Target, PqqD family protein (HPr-rel-A system) from Neptunomonas qingdaonensis: MCLINMVDDSSSVFYSSVINMSTALVSIFDDMAVVHEPECDKVRVLSKSVVTVLDYLNRGNKAEDQMLELIGKYCLSLSVHEKNQDESKAYLQHLIEQGIIKKLHDSL

Starting nanobody, numbered sequentially: QVQLVESGGGLVQPGRSLRLSCAASGYISDFWSMAWYRQAPGKQRELVASIYLLGLTEYADSVKGRFTISRDNGKNTVYLQMNSLKPEDTAVYYCNVLRRNYWGQGTQVTVSS

In silico complex, binder last:
Amino acid sequence: MCLINMVDDSSSVFYSSVINMSTALVSIFDDMAVVHEPECDKVRVLSKSVVTVLDYLNRGNKAEDQMLELIGKYCLSLSVHEKNQDESKAYLQHLIEQGIIKKLHDSL
Amino acid sequence: QVQLVESGGGLVQPGRSLRLSCAASGYISDFWSMAWYRQAPGKQRELVASIYLLGLTEYADSVKGRFTISRDNGKNTVYLQMNSLKPEDTAVYYCNVLRRNYWGQGTQVTVSS
């Protein structure tokens, strides 16, 4: 029910949230959040950084360069001198593997 | 039950500034991602600026560099600082909770010489 299959092989790659943040129940604690999806009774413990990313995606799908910039700044706390697309790409892939973000093949 | 109250609108001359406030009343666990919208007469409501949980901001192209959204978490208040106002900024301004469909009643901004 909350599971979404992803297939892509397009030059236009976009990302969306697997979690419907408009309906999720979110409780914020210090640097963490408990996110409850009532429709499938799934509960996750996520960082505030990941919640920020999901809220951003909830407003509309985002391109890879937007995702990498966001992840580098808020999830990895990368400075200008430490910006490294490889770390941001690995983190994005990790979120996809965790079933939190999905990759879309879409013309927009 | 939950109320959003916009304030700070008014009539100003072009080139002047205004600061809008949006205060939320009651307990609101989900008011981390907030936005300002505006609606001019005869036009669709449009997104002006948004602010997310960790302070990420986004702006409509028409207001970039002139408007600044900010938040005071201690007071459950979101602000819109509007500099270098133009006649085309004339509209009713609404705040909104991005994760929910909660809206205030709006505050009128009129920019006219």
């Amino acid at each position: 029910m909350c599971l979404i299959n992803m297939v892509d092989d397009s030059s236009s790659v976009f990302y969306s949230s697997v979690i419907n943040m408009s309906t999720a129940l979110v409780s914020i604690f210090d640097d963490m959040a408990v996110v409850h999806e009532p429709e499938c009774d799934k509960v996750r413990v996520l960082s505030k950084s990941v919640v920020t990313v999901l809220d951003y995606l909830n407003r509309g799908n985002k391109a890879e360069d937007q995702m990498l910039e966001l992840i580098g700044k808020y999830c990895l706390s990368l400075s200008v001198h430490e910006k490294n697309q490889d770390e941001s790409k690995a983190y994005l892939q990790h979120l996809i593997e965790q079933g939190i973000i999905k990759k879309l093949h879409d013309s927009l | 039950q939950v109320q959003l109250v916009e304030s700070g609108g008014g009539l100003v001359q072009p080139g002047r500034s205004l600061r809008l406030s949006c205060a939320a009343s009651g307990y609101i666990s989900d008011f981390w991602s907030m936005a300002w919208y505006r609606q001019a007469p005869g036009k669709q409501r449009e997104l002006v600026a948004s602010i997310y949980l960790l302070g990420l901001t986004e702006y409509a192209d028409s207001v970039k560099g002139r408007f600044t959204i900010s938040r005071d978490n201690g007071k459950n208040t979101v602000y819109l600082q509007m500099n270098s106002l133009k006649p085309e900024d004339t509209a009713v301004y609404y705040c909104n909770v991005l994760r929910r469909n909660y809206w205030g009643q709006g505050t009128q901004v009129t920019v006219s010489s």

All structures and outcomes here are computed predictions, and none has been checked by experiment.

## Candidate 1: positions 33 and 52

Mutating the binder from S to N at position 33 and Y to L at position 52 sharply decreases predicted affinity. The starting design remains the template, the best design so far.

In the template, S33 of CDR1 hydrogen-bonds to the target's helical D55. Y52 of CDR2 lies against target D55, Y56 and R59 and hydrogen-bonds to R59. Leucine has neither the ring nor the hydroxyl, and asparagine may fit poorly where serine sat. The candidate cannot be placed reliably, so both explanations are tentative.

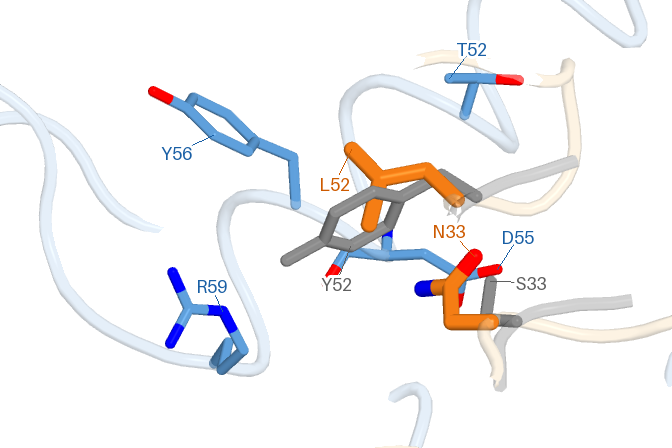
Y to L at position 52 and S to N at position 33, overlaid on the template's pose near target D55, Y56 and R59, with old side chains gray, new ones orange and target residues blue. Throughout, dashed lines are the polar contacts of just the one model drawn; the text follows the consensus of the predictions, so the two can differ.

## Candidate 2: positions 32 and 58

With W to Y at position 32 and E to D at position 58, predicted affinity is essentially unchanged, and the template stays.

In CDR1, tryptophan touched target I28, while tyrosine also reaches V26 and V51. In CDR2, either acid rests against target Y56. The binder's R100 loses its hydrogen bond to the backbone of target S22, perhaps offsetting the wider hydrophobic contact.

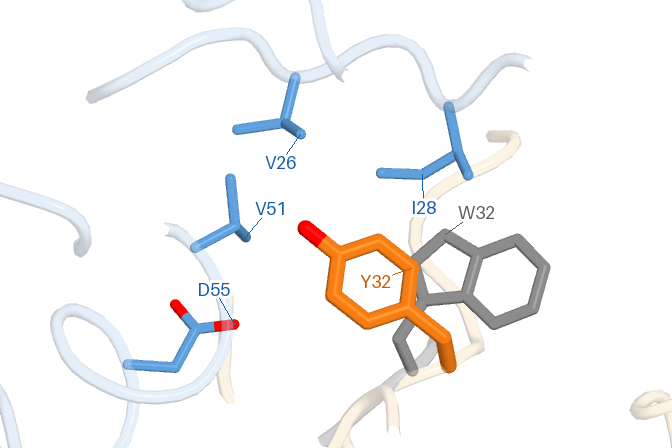
W to Y at position 32, with target V26, I28, V51 and D55.

## Candidate 3: positions 29, 52, 54 and 55

This candidate carries S to T at position 29, Y to I at position 52, L to Y at position 54 and G to L at position 55. Predicted affinity decreases, with no dependable pose.

The binder's S29 and G55 only graze the target, but its L54 nestles among target K48, S49, T52 and Y74. Tyrosine could crowd that space, while isoleucine at 52 cannot hydrogen-bond to target R59.

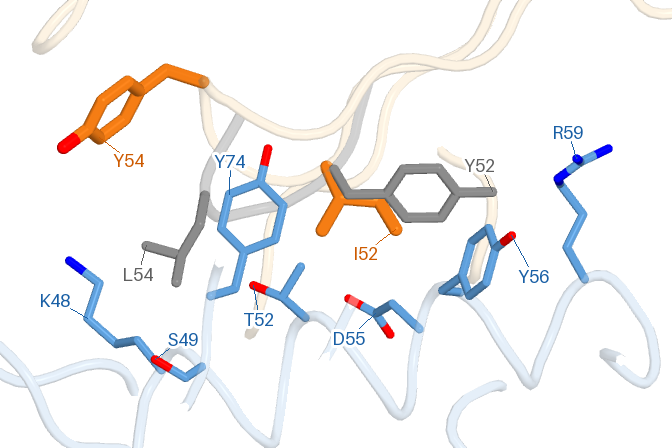
Y to I at position 52 and L to Y at position 54, overlaid on the template's pose near target K48, T52, R59 and Y74.

## Candidate 4: positions 33 and 56

Changing S to H at position 33 and L to G at position 56 decreases predicted affinity.

The binder's L56, in CDR2, covers a hydrophobic patch formed by target Y56, L70 and Y74. Glycine has no side chain to cover it, and histidine may be too bulky to replace serine beside target D55. Without a reliable pose, either could be responsible.

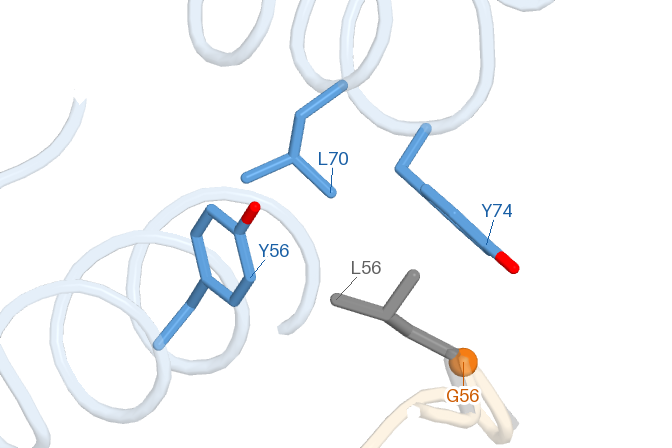
L to G at position 56, overlaid on the template's pose beside target Y56, L70 and Y74.

## Candidate 5: positions 29 and 99

After S to Y at position 29 and R to Y at position 99, predicted affinity decreases steeply and the binding mode is uncertain.

The template's R99, in CDR3, forms a salt bridge with target D55 and hydrogen-bonds to the loop backbone at M21 and A24. Tyrosine lacks the charge and multiple donors for this network, which may matter in this template. The binder's S29 had little contact to lose.

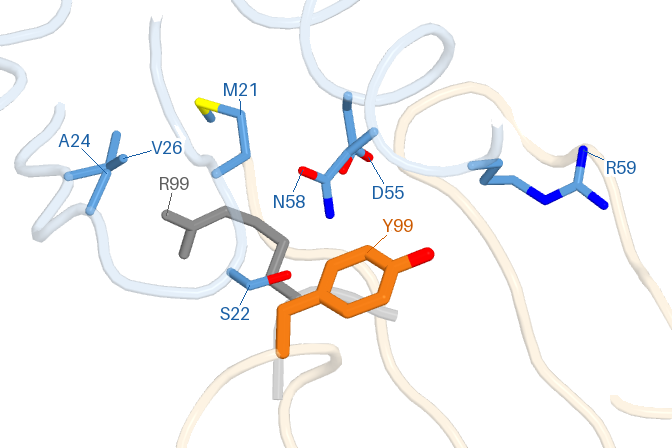
R to Y at position 99, with target M21, A24, D55 and R59.

## Candidate 6: positions 99 and 100

The mutations are R to L at position 99 and R to I at position 100, and predicted affinity decreases.

Between them, these CDR3 arginines bond to the target backbone at M21, S22 and A24. No trustworthy pose emerges, but aliphatic side chains cannot donate hydrogen bonds, so the loop probably loses its hold.

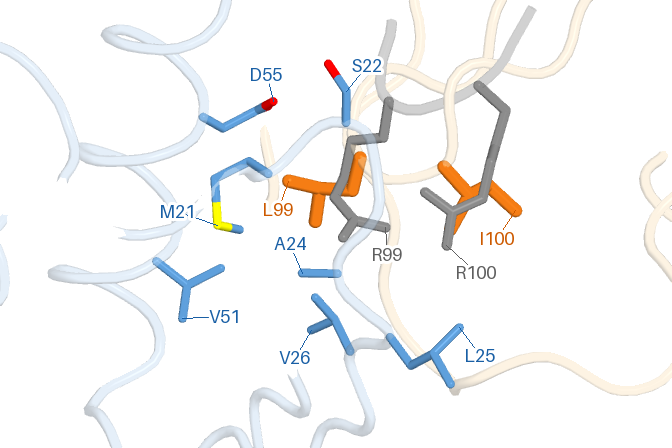
R to L at position 99 and R to I at position 100, near target M21, S22, A24 and D55.

## Candidate 7: positions 29, 31, 32 and 98

Here S to Y at position 29, F to I at position 31, W to Y at position 32 and L to N at position 98 come together. Predicted affinity increases greatly, and this becomes the template.

The binder's Y29 lies along target L25 and V26. Its Y32 contacts target M21, V26, V51 and D55 and hydrogen-bonds to the M21 backbone. The unmutated binder D30 now pairs backbone to backbone with target V26, touches S27 and bonds to the I28 backbone. A strand edge offers unsatisfied backbone groups, so this pairing plausibly drives the gain.

The binder's I31 and N98 make only light contact, and its R99 lets go of the target loop backbone. No single mutation can take the credit, and Y32 already appeared in candidate 2 without a net gain.

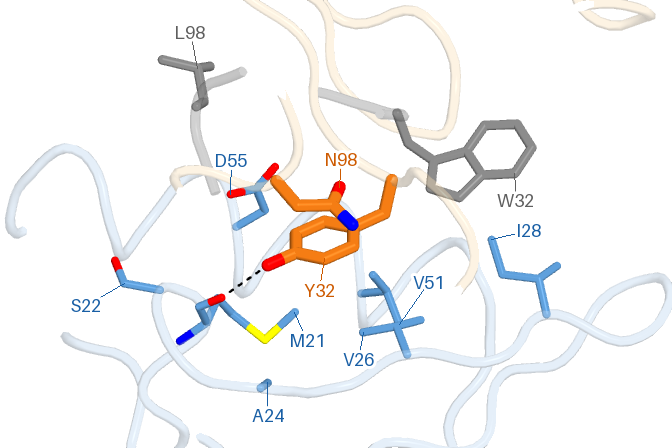
W to Y at position 32 and L to N at position 98, with target M21, S22, V26, V51 and D55.

## Candidate 8: positions 30 and 54

Replacing D with T at position 30 and L with N at position 54 brings a large decrease in predicted affinity.

The pose is unresolved. Branched threonine may disturb the fit of binder D30 along target V26 to I28, while polar asparagine is a poor substitute for leucine against target Y74 and the stem of K48.

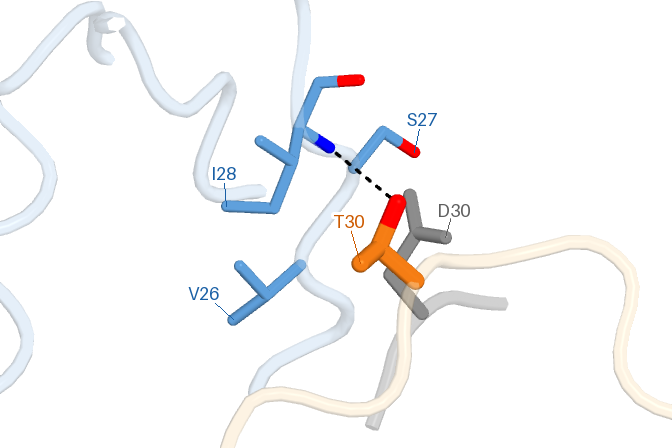
D to T at position 30, beside target V26, S27 and I28.

## Candidate 9: positions 50 and 52

With S to R at position 50 and Y to N at position 52, predicted affinity decreases markedly, and no convincing complex forms.

Both original CDR2 residues hydrogen-bond to target R59. Arginine would bring a like charge toward it, and asparagine would give up the ring's broad contact with the helix.

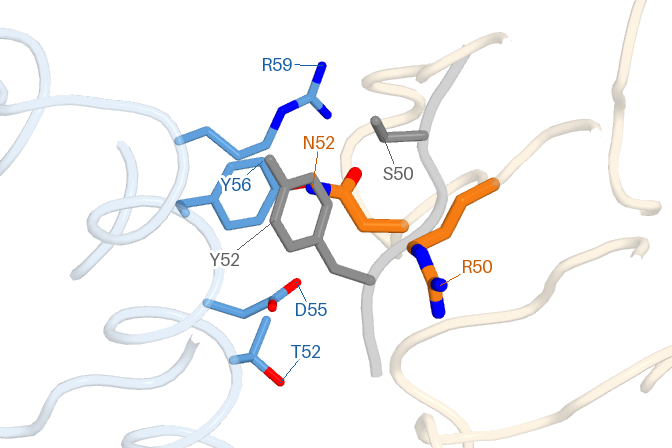
Y to N at position 52 and S to R at position 50, near target D55, Y56 and R59.

## Candidate 10: positions 29 and 30

Y to T at position 29 and D to W at position 30 together decrease predicted affinity sharply.

Both sites face the target strand from L25 to I28. Although the candidate has no settled pose, tryptophan's bulk could prevent the close approach that backbone pairing needs, and threonine offers less surface than tyrosine.

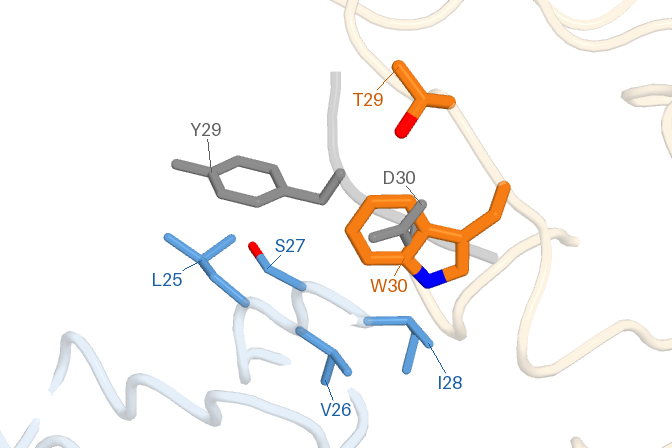
D to W at position 30 and Y to T at position 29, along target L25, V26, S27 and I28.

## Candidate 11: positions 30, 32, 33 and 53

This candidate combines D to Q at position 30, Y to P at position 32, S to L at position 33 and L to I at position 53. The decrease in predicted affinity is large.

Proline removes the ring and constrains CDR1, leucine cannot hydrogen-bond to target D55, and glutamine may overshoot the strand. Isoleucine reshapes a CDR2 contact with target I28, K48 and V51. The pose is too uncertain to separate these effects.

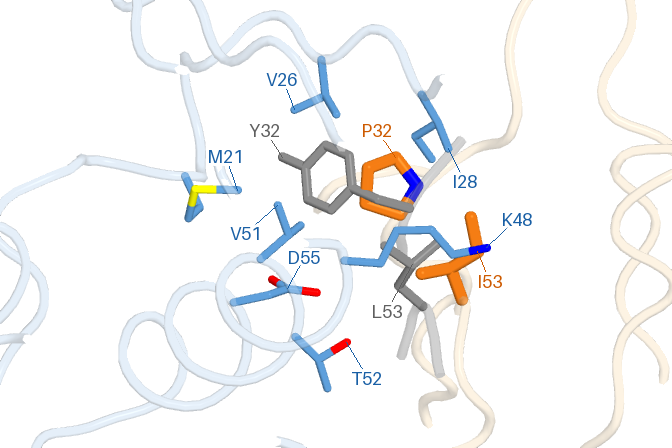
Y to P at position 32 and L to I at position 53, overlaid on the template's pose near target M21, V26, I28 and V51.

## Candidate 12: positions 29 and 98

Mutating Y to S at position 29 and N to P at position 98 decreases predicted affinity.

The binder's P98 contacts target R59, and its R99 regains bonds to the target loop. However, S29 only brushes target V26, and binder D30 loses its hydrogen bonds to the strand. This suggests that strand pairing outweighs the recovered loop contacts and depends on neighboring residues.

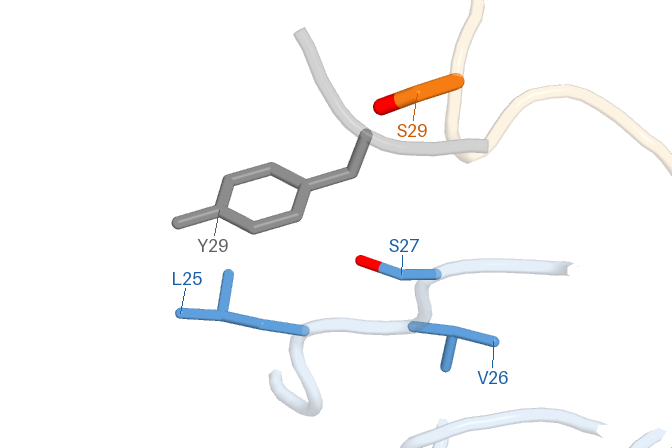
Y to S at position 29, beside target L25, V26 and S27.

## Candidate 13: positions 29, 33, 50 and 100

The mutations are Y to E at position 29, S to K at position 33, S to E at position 50 and R to S at position 100. Predicted affinity decreases strongly.

Lysine and glutamate might seem natural partners for target D55 and R59, yet the pose shifts and binder K33, E50 and S100 make no lasting contact. The binder's E29 only skims target I28, and D30 trades strand pairing for a salt bridge with target K48. Complementary charges apparently help little without a matching fit.

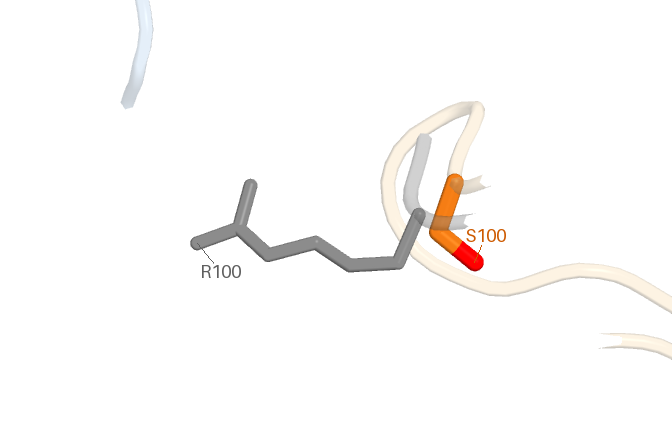
R to S at position 100, with the old binder overlaid on the new pose and no target residue near enough to draw.

## Candidate 14: positions 29, 31, 32 and 58

With Y to D at position 29, I to L at position 31, Y to N at position 32 and E to P at position 58, predicted affinity decreases steeply.

The binder docks differently. Its D29 forms a salt bridge with target K48, L31 pairs with the backbone of target D31, and N32 bonds to target S47, C75 and Y91. P58 has no steady contact. Losing the ring between target M21, V26 and V51 may help unseat the original pose.

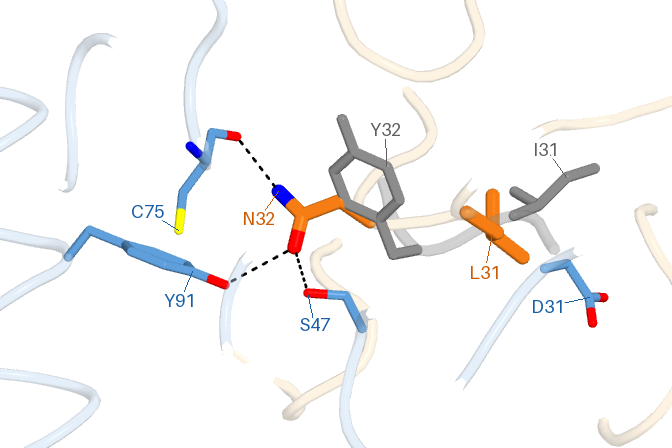
Y to N at position 32 and I to L at position 31, with the old binder overlaid on the new pose near target D31, S47, C75 and Y91.

## Candidate 15: positions 32, 33, 52 and 56

Y to D at position 32, S to N at position 33, Y to H at position 52 and L to I at position 56 give a large decrease in predicted affinity.

No reliable placement emerges. Aspartate would put a charge among hydrophobic target residues and near the acidic D55. The other mutations alter established contacts with target D55, Y56, R59 and Y74, so the cost may be shared.

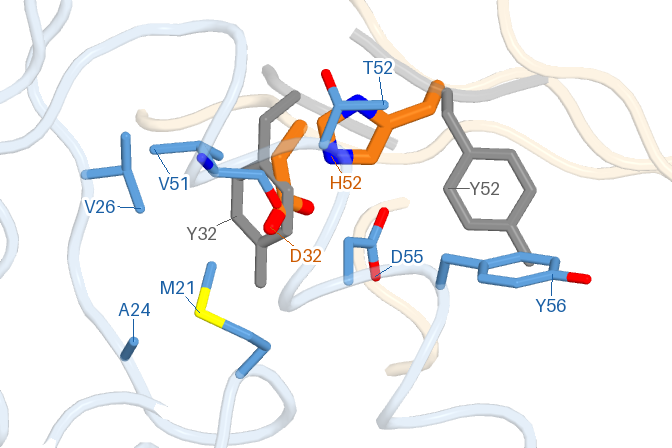
Y to D at position 32 and Y to H at position 52, overlaid on the template's pose near target M21, V26, D55 and Y56.

## Candidate 16: positions 58 and 99

Changing E to D at position 58 and R to S at position 99 increases predicted affinity, and both carry forward into the template.

The binder's R99 formed a salt bridge with target D55 but also sat near the positive R59. S99 avoids that like charge and hydrogen-bonds to target S22 and N58. Target R59 switches its hydrogen bonds from binder S50 and Y52 to S33 and N96, and binder L56 regains target L70. Since D58 simply keeps the contact with target Y56, relieved repulsion is a plausible explanation, though neither mutation is isolated.

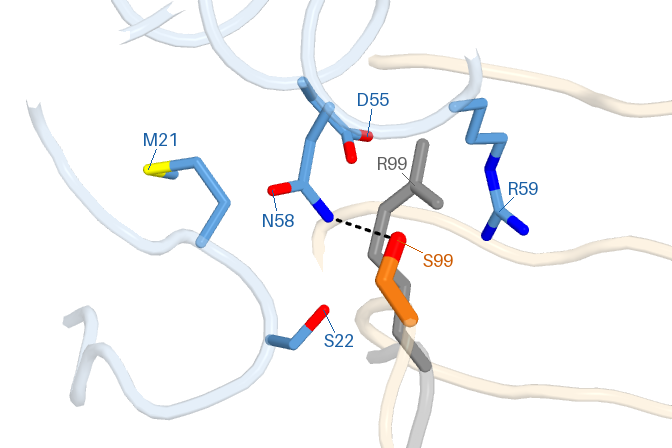
R to S at position 99, with target S22, D55, N58 and R59.

## Candidate 17: positions 29 and 53

After Y to F at position 29 and L to S at position 53, predicted affinity decreases sharply, leaving the pose in doubt.

Phenylalanine keeps the ring that faced target L25 and V26. Serine removes most of the hydrophobic surface facing target I28, K48 and V51, making it the likelier cause.

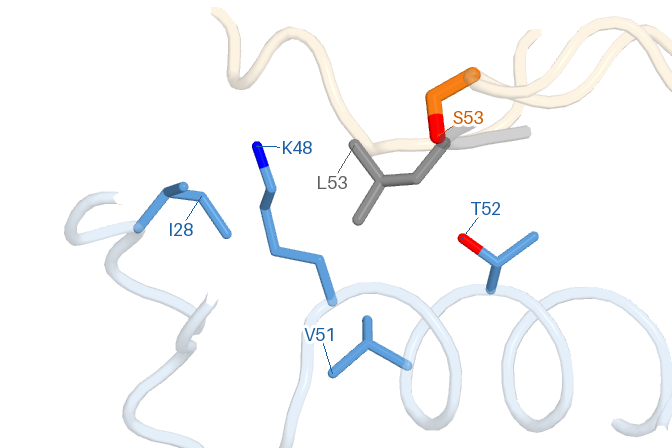
L to S at position 53, near target I28, K48, V51 and T52.

## Candidate 18: positions 29 and 99

With Y to D at position 29 and S to Y at position 99, predicted affinity increases, and this candidate becomes the template.

The binder's D29 keeps contact with target L25 and adds a hydrogen bond to the V26 backbone, so a ring is not essential there. Y99 spans the target loop and helix, touching M21, S22 and N58 and hydrogen-bonding to D55 and R59 without a positive charge. The binder's N96 loses its bond to target R59.

D29 and Y99 appeared in candidates 14 and 5, respectively, where predicted affinity fell. Their value evidently depends on the surrounding sequence.

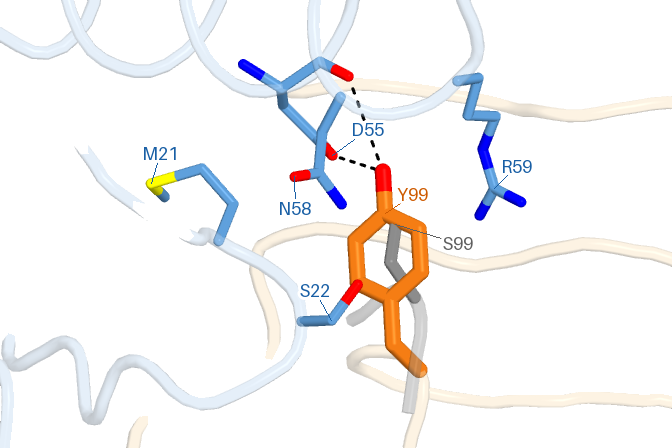
S to Y at position 99, with target M21, S22, D55, N58 and R59.

## Candidate 19: positions 30, 33, 99 and 100

This candidate has D to E at position 30, S to G at position 33, Y to F at position 99 and R to W at position 100. Predicted affinity decreases greatly, and the template stays.

Glycine and phenylalanine remove hydroxyls facing target D55 and R59. Tryptophan is unlikely to reproduce arginine's bonds to the target loop, and glutamate may be too long for the strand. With no dependable pose, the individual costs are unknown.

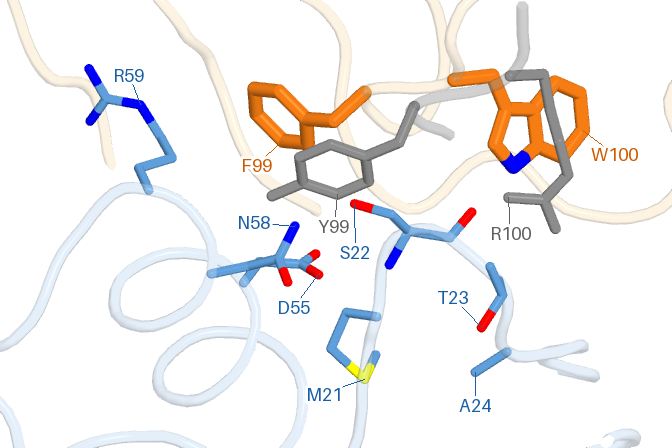
Y to F at position 99 and R to W at position 100, near target S22, A24, D55 and R59.

## What the predictions favor

Candidate 18 is the best design overall, with a confidently modelled interface and a large increase in predicted affinity over the start.

Its sequence is: QVQLVESGGGLVQPGRSLRLSCAASGYIDDIYSMAWYRQAPGKQRELVASIYLLGLTDYADSVKGRFTISRDNGKNTVYLQMNSLKPEDTAVYYCNVNYRNYWGQGTQVTVSS

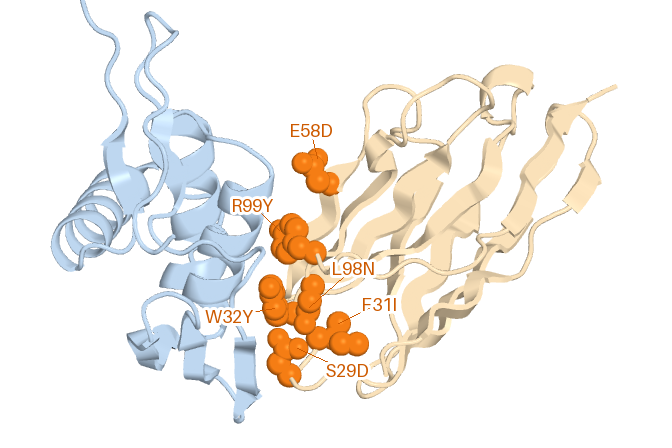
The final complex, with the target pale blue, the binder pale orange and side chains that differ from the start as orange spheres.

Along the target strand from L25 to I28, the predictions favor backbone pairing through binder D30, with a neighbor at 29 that also engages the strand, such as aspartate or tyrosine. They favor an aromatic residue at binder position 32, where tyrosine joins hydrophobic contact to a hydrogen bond with target M21.

Around target D55 and R59, they favor neutral hydroxyl-bearing side chains: small serines at binder positions 33 and 50, and tyrosines at 52 and, in this context, 99. Binder leucines 53, 54 and 56 cover the helical surface that includes target K48, V51, Y56, L70 and Y74, while binder R100 holds the target loop backbone at S22 and A24.

The changes to avoid appear to be added bulk at binder positions 30 and 33, loss of the ring at 32 or 52, small or polar replacements for those leucines, and positive charge beside target R59. Because mutations were always combined, these preferences are inferences about residues working together.